# Tuning a minibinder against the ATP synthase epsilon chain

The target, the epsilon chain of Actinomyces ATP synthase: MALRIEVVSPAGHVWDGQASQVRVPLIDGEMGILPGRQSLLALVGDGRLHVEALDGRMVTIGVKGGFCSVDQDVITIAADEARREAPGGAHQGAEG

The starting binder, 88 residues long: MSKKEKLEERLKFLERLFKIYERVLVAAARMKDELEEELKKLPEEERKKIKEKQEKHFEKVFDKLFRLMKKHSEEKDEVIKKIKEEEQ

Folding the sequences together gives this model.
Amino acid sequence: MALRIEVVSPAGHVWDGQASQVRVPLIDGEMGILPGRQSLLALVGDGRLHVEALDGRMVTIGVKGGFCSVDQDVITIAADEARREAPGGAHQGAEG
Amino acid sequence: MSKKEKLEERLKFLERLFKIYERVLVAAARMKDELEEELKKLPEEERKKIKEKQEKHFEKVFDKLFRLMKKHSEEKDEVIKKIKEEEQ
């Protein structure tokens, strides 16, 4: 089973795709979301949204505020500010 | 990009954003229903505490959501008006 995630901000669309796991920086802590999650609506804090795409790649999106909705494996992040960060070329322990 | 093209692009995004807000409202209603059903399984004392926390949580979330929806509705009306002014 997979999650569908969409990230938007007032400035525009930021990213969307399918994921096996998403970690969201909520105002009271980070939350991991897996497929089958009960419906959720929460406030997003300042931090990094981490998306583990179905192909195993990690997508990182910086967010500052907003809200997060999870419903029937669809995750919607409407951030007050958001920007996609470059893929992690800084994986110092990266193996071949 | 022309003034009209920028306004039309903004309008399309605002329309998409309202669809997202509507989806969030539906999810919120479902979440409340699910939580109410789970509360029925608990002793009355525990139920009361959890219900109070939930009310505070939803109040914060809905306040933010409605403020955003109001701002964007007002912006959408302004953008539509400006597009019509550019069409003459």

The site consists mostly of target strands, where hydrophobic V8, L41, L43 and F67 are accompanied by acidic E6, D71 and D80. Two binder helices lie against it. All structures and outcomes here are a model's predictions, unverified by measurement.

Below, target residues are marked "target"; all others are the binder's. Each candidate is built on and compared with the baseline, the best design so far.

## 1. A27->V

Does A27->V bring stronger binding than the starting design's? Yes, predicted binding is much stronger.

On helix 1, alanine only grazes target D71. Valine rests against it and reaches target L41, probably filling a hydrophobic gap. E34 and E38 also gain hydrogen bonds to target S39 and Q38, respectively. V27 joins the baseline.

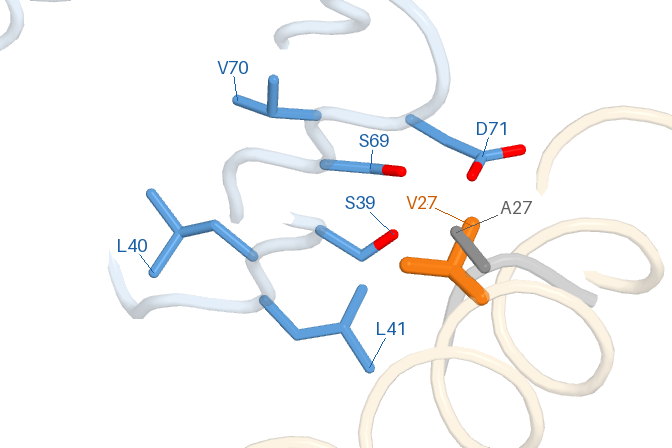
A27->V, with the old side chain gray, the new one orange, and target residues including L41 and D71 blue. In every panel, a dashed line is a polar contact in that particular model; the description keeps to bonds found in a majority of the models.

## 2. M31->F + H57->D

If the binder carries M31->F + H57->D, does binding strengthen? No, it is predicted to weaken sharply.

Phenylalanine keeps methionine's contacts with target S39 and L40 but misses target L41, as V27 now does. Aspartate drops histidine's hydrogen bond to that leucine's backbone. Either change could be responsible, and neither is kept.

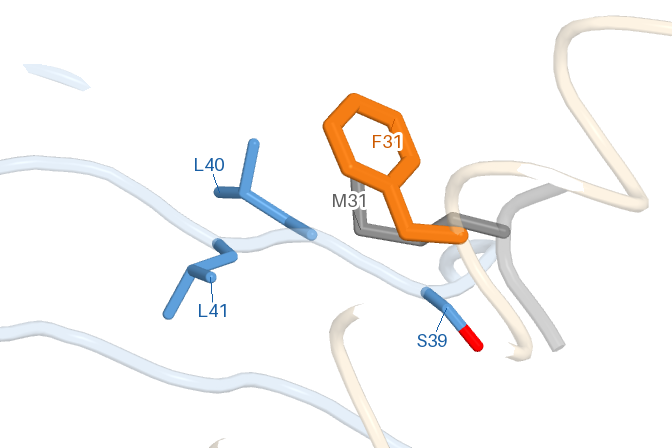
M31->F beside target S39, L40 and L41.

## 3. R16->Y + H72->R

Is R16->Y + H72->R a stronger or weaker binder than the baseline? Stronger, by prediction.

Tyrosine replaces a salt bridge to target E6 with a hydrogen bond and packing, while position 72 still contacts target P10. The ring's broad surface may help, though the changes are not separated here. Both are kept.

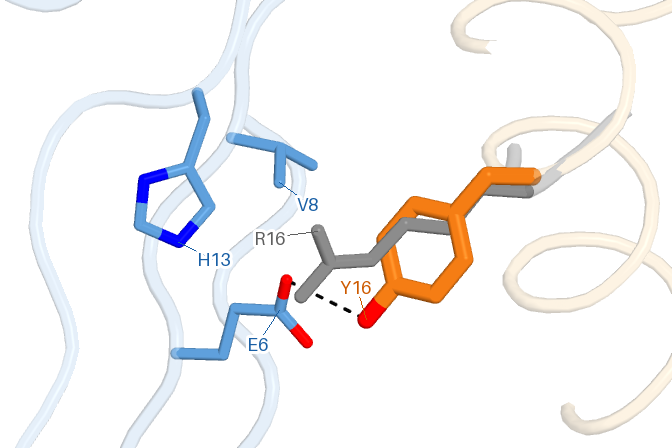
R16->Y near target E6, V8 and H13.

## 4. V61->A

Would V61->A make a stronger or weaker candidate? Much weaker, the model suggests.

On helix 2, valine spans target L41, A42 and L43. Alanine reaches only target L41, which V27 and F58 stop touching. Valine's bulk seems to support the whole cluster, and it stays.

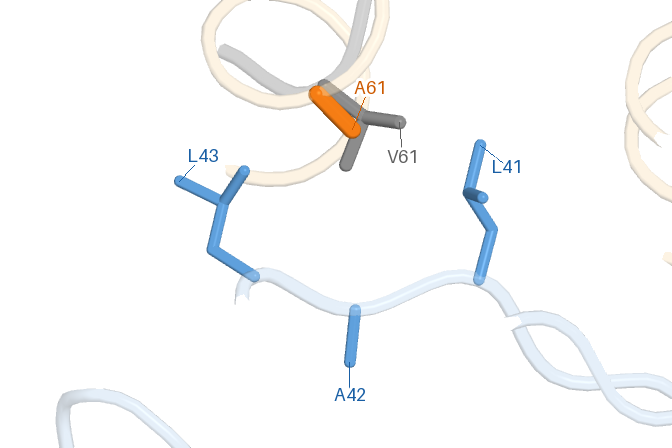
V61->A with target L41, A42 and L43.

## 5. H57->I

Would ordering H57->I give you a better binder? No, expect an equivalent one.

Isoleucine gives up the backbone hydrogen bond to target L41 and merely brushes that residue, while K60 gains contact with target L43. The bond appears dispensable, but the baseline stands.

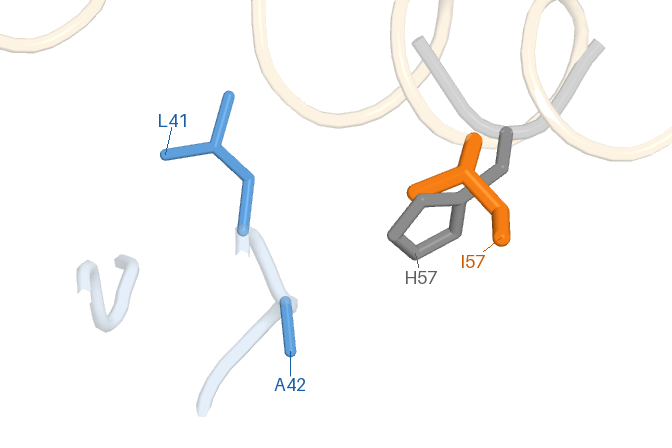
H57->I beside target L41 and A42.

## 6. L68->A

Does L68->A strengthen binding? No, computed binding roughly matches the baseline.

Alanine still touches target F67, and K64 now meets that ring too, perhaps offsetting the lost bulk. L68 remains.

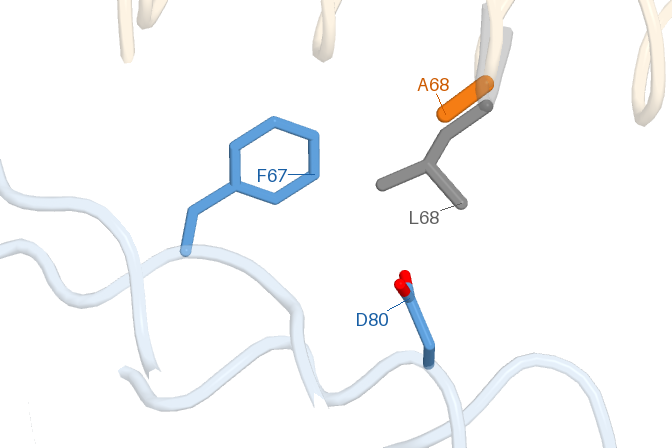
L68->A near target F67 and D80.

## 7. M31->F + K64->L

With M31->F + K64->L, would binding get stronger? No, modelled binding weakens greatly.

Leucine trades lysine's contact with target L43 and salt bridge to target D80 for contact with target F67. F31 retains only target S39, and V27 loses target L41. Candidate 2 shares M31->F, making a poorly fitting ring the suspect, though unproven. Both changes are dropped.

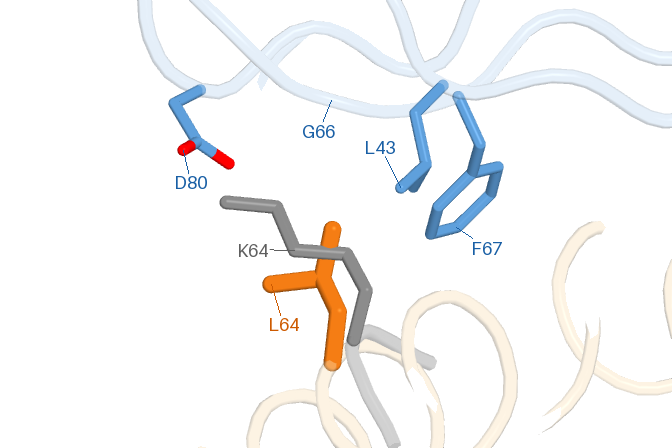
K64->L among target L43, G66, F67 and D80.

## 8. S2->T + M31->A

Is S2->T + M31->A stronger or weaker than the baseline? Far weaker, in the model.

Position 2, in a loop, makes no lasting target contact either way. A31 loses target L40 and L41, and L17, Y21 and V27 also lose hydrophobic contacts. Methionine's flexible length probably fits where neither alanine nor phenylalanine does. The baseline stands.

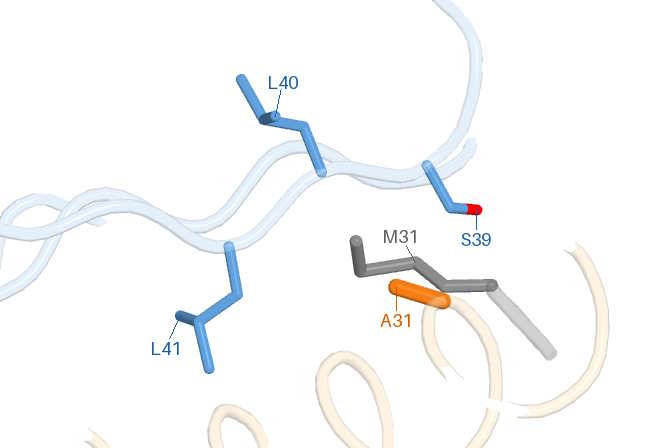
M31->A beside target S39, L40 and L41.

## 9. R30->M + F58->Q

Would R30->M + F58->Q be a stronger or weaker candidate? Much weaker, it seems from the prediction.

Methionine still touches target D71 but cannot form arginine's salt bridge. Polar glutamine loses phenylalanine's packing against target L41. V27 loses that leucine too, and E34 its hydrogen bonds to target S39. Lost charge pairing and lost packing could both matter. Neither change is kept.

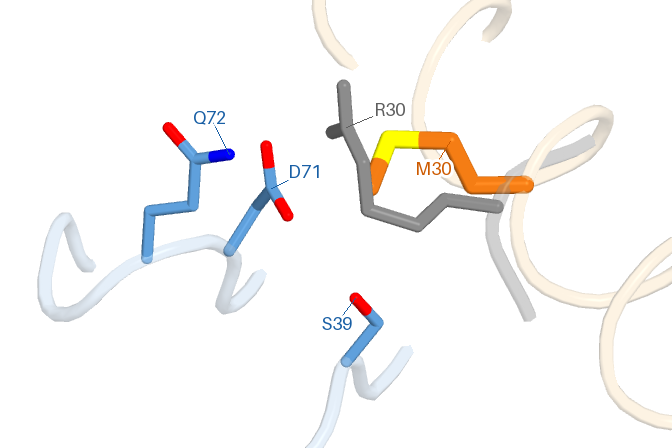
R30->M near target S39, D71 and Q72.

## 10. Y16->R + H57->Y

Would ordering Y16->R + H57->Y get you a better binder? No, expect a far worse one.

Arginine returns to its salt bridge with target E6, undoing part of candidate 3. Y57 hydrogen-bonds to the backbone of target L43 instead of target L41, while F13, L17 and Y21 lose packing. Since isoleucine is tolerated at 57, tyrosine's bulk may be shifting the binder, though the reversal could contribute. Both are discarded.

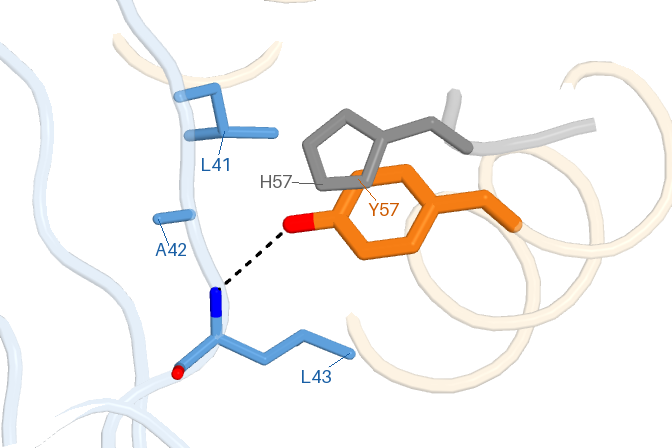
H57->Y with target L41, A42 and L43.

## 11. V27->A

Does V27->A produce stronger binding? No, predicted binding falls steeply.

Alanine keeps target D71 but loses target L41, and E34 loses its bond to the backbone of target S39. This mirrors candidate 1 and supports the value of valine's extra methyl groups. V27 stays.

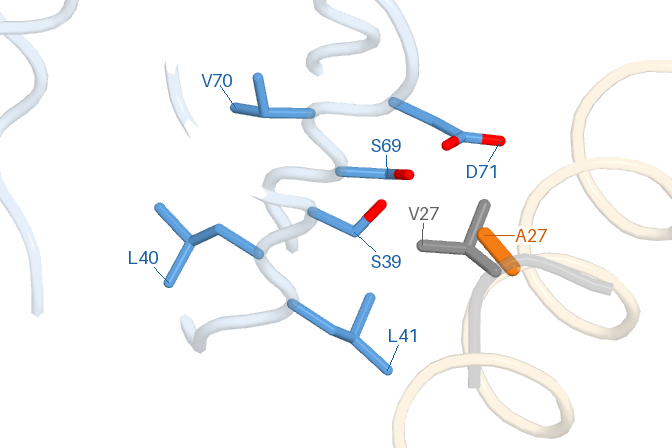
V27->A near target L41, S69 and D71.

## 12. R10->V + K64->Y

If the binder carries R10->V + K64->Y, does it bind more tightly? No, modelled binding stays about level.

Valine loses arginine's hydrogen bond to the backbone of target P10. Tyrosine replaces the salt bridge to target D80 with a hydrogen bond, bonds to the backbone of target G66 and adds packing against target F67. Gains and losses may cancel. The baseline is unchanged.

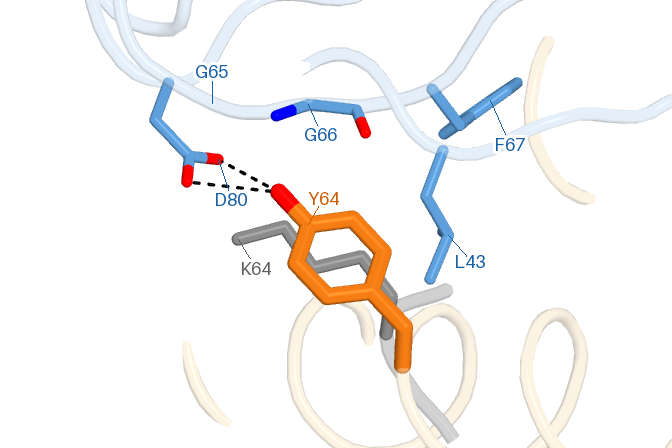
K64->Y among target L43, G66, F67 and D80.

## 13. I20->V

Is I20->V a stronger or weaker binder? Neither; it is predicted to be about on par.

Isoleucine sits against target V8 and T76, which the shorter valine only skims. R23 switches its salt bridge from target D71 to target E6. Snug packing here seems unnecessary, though I20 remains.

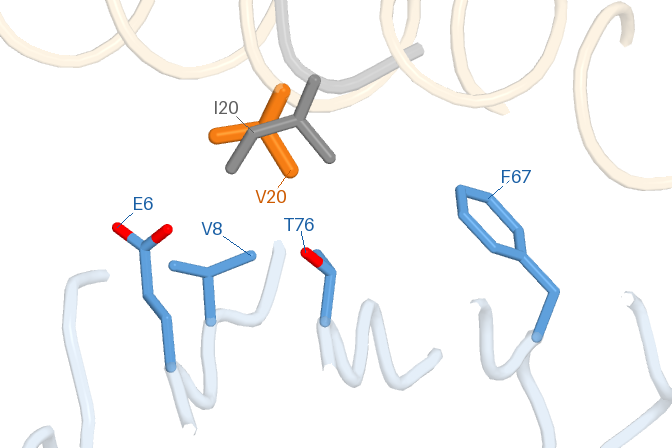
I20->V near target E6, V8 and T76.

## 14. F13->Y + F58->L

Would F13->Y + F58->L make a stronger or weaker candidate? Stronger, the model suggests.

Tyrosine keeps the ring's contacts with target G12 and H13 and adds hydrogen bonds to the backbone of target S9, G12 and H13. Leucine preserves packing against target L41. The new hydroxyl plausibly helps by pairing with exposed backbone, but it is not tested alone. Both changes enter the baseline.

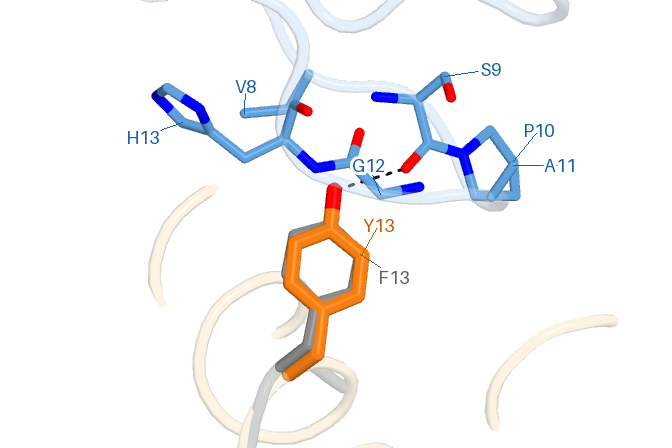
F13->Y beside target V8 through H13.

## 15. E34->A + L58->M

Would ordering E34->A + L58->M improve on your binder? No, expect a worse one.

Alanine loses glutamate's contact with target Q38 and its hydrogen bonds to the side chain and backbone of target S39. Methionine still meets target L41, so the missing glutamate is the likelier cause. Neither is kept.

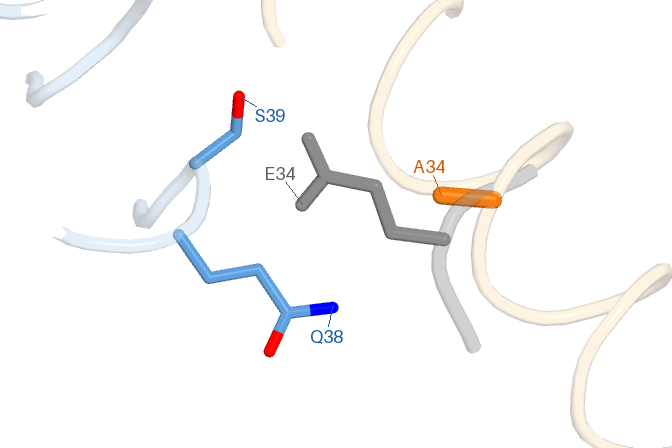
E34->A beside target Q38 and S39.

## 16. E38->R

Does E38->R lead to stronger binding? No, computed binding is about the same.

Both side chains hydrogen-bond to target Q38, whose amide can donate or accept, which may explain why either charge serves. E38 stays.

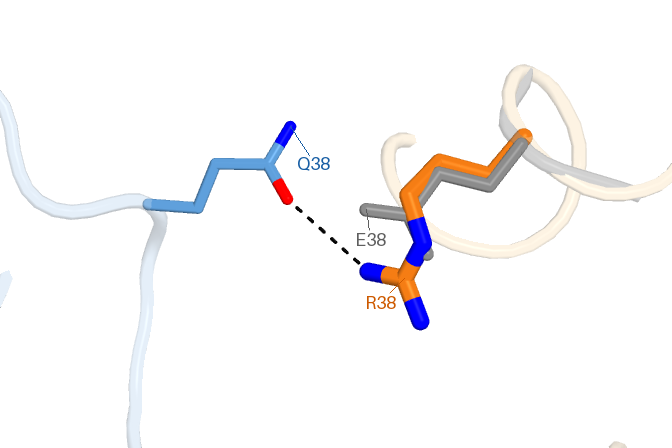
E38->R with target Q38.

## 17. Y13->W + I20->V

With Y13->W + I20->V, would binding strengthen? No, it is predicted to hold about steady.

Tryptophan adds packing against target V8 and a backbone bond to target P10, keeping the bond to target S9 but losing those to target G12 and H13. Valine again loosens the contacts at 20. Either hydrogen-bonding aromatic seems acceptable at 13, and the baseline stands.

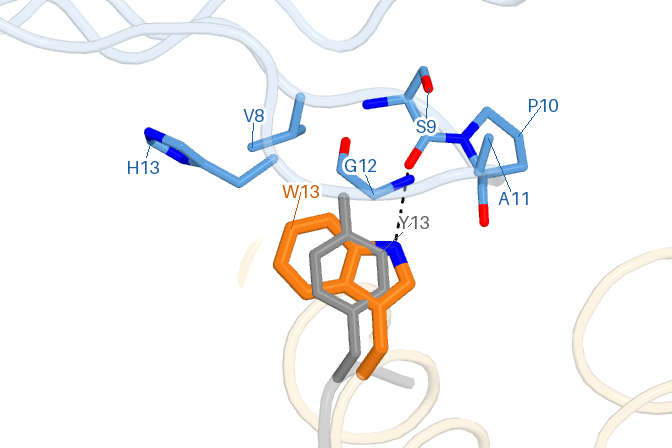
Y13->W beside target V8 through H13.

## 18. L65->I + L68->M

Is L65->I + L68->M stronger or weaker than the baseline? Stronger, by prediction.

Both positions keep touching target F67, and methionine also reaches target G66 and A78. Leucine and alanine at 68 both lack that reach, which may explain the gain, although I65 could contribute. Both are kept.

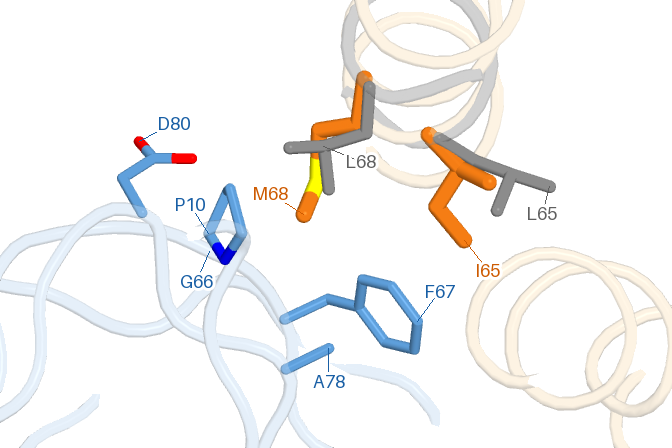
L65->I + L68->M near target G66, F67 and A78.

## The resulting design

Candidate 18 is the best overall, with a confidently modelled interface and much stronger predicted binding than the start. It carries F13->Y + R16->Y + A27->V + F58->L + L65->I + L68->M + H72->R.

Its sequence: MSKKEKLEERLKYLEYLFKIYERVLVVAARMKDELEEELKKLPEEERKKIKEKQEKHLEKVFDKIFRMMKKRSEEKDEVIKKIKEEEQ

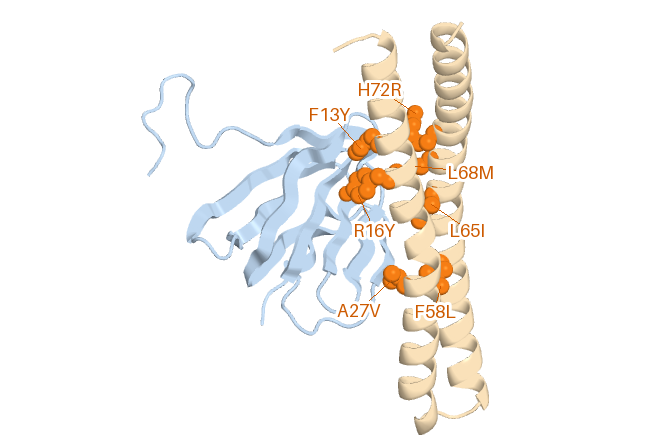
The final complex, with the target pale blue, the binder pale orange and side chains that differ from the start as orange spheres.

## What this target wants

Above all, the predictions favor hydrophobic packing around target L41: valine at 27 and 61, flexible methionine at 31, and a nonpolar residue such as leucine at 58. Evidence is firmest for the valines, each tested alone. Y21, V24, I65 and the long M68 cover another patch around target F67.

Around this core, the predictions favor polar partners: hydrogen-bonding aromatics at 13 and 16 for the target's S9 backbone and E6, glutamate at 34 for target S39, arginine at 30 for target D71, and lysine or tyrosine at 64 for target D80. These preferences come from paired changes and are less certain. Positions 20, 38 and 57 tolerate some variation.

The predictions argue against alanine at 27 or 61 and, more tentatively, against alanine or phenylalanine at 31, tyrosine at 57, glutamine at 58, or removing the polar groups at 30 and 34. Their most consistent warning sign is lost contact between V27 and target L41.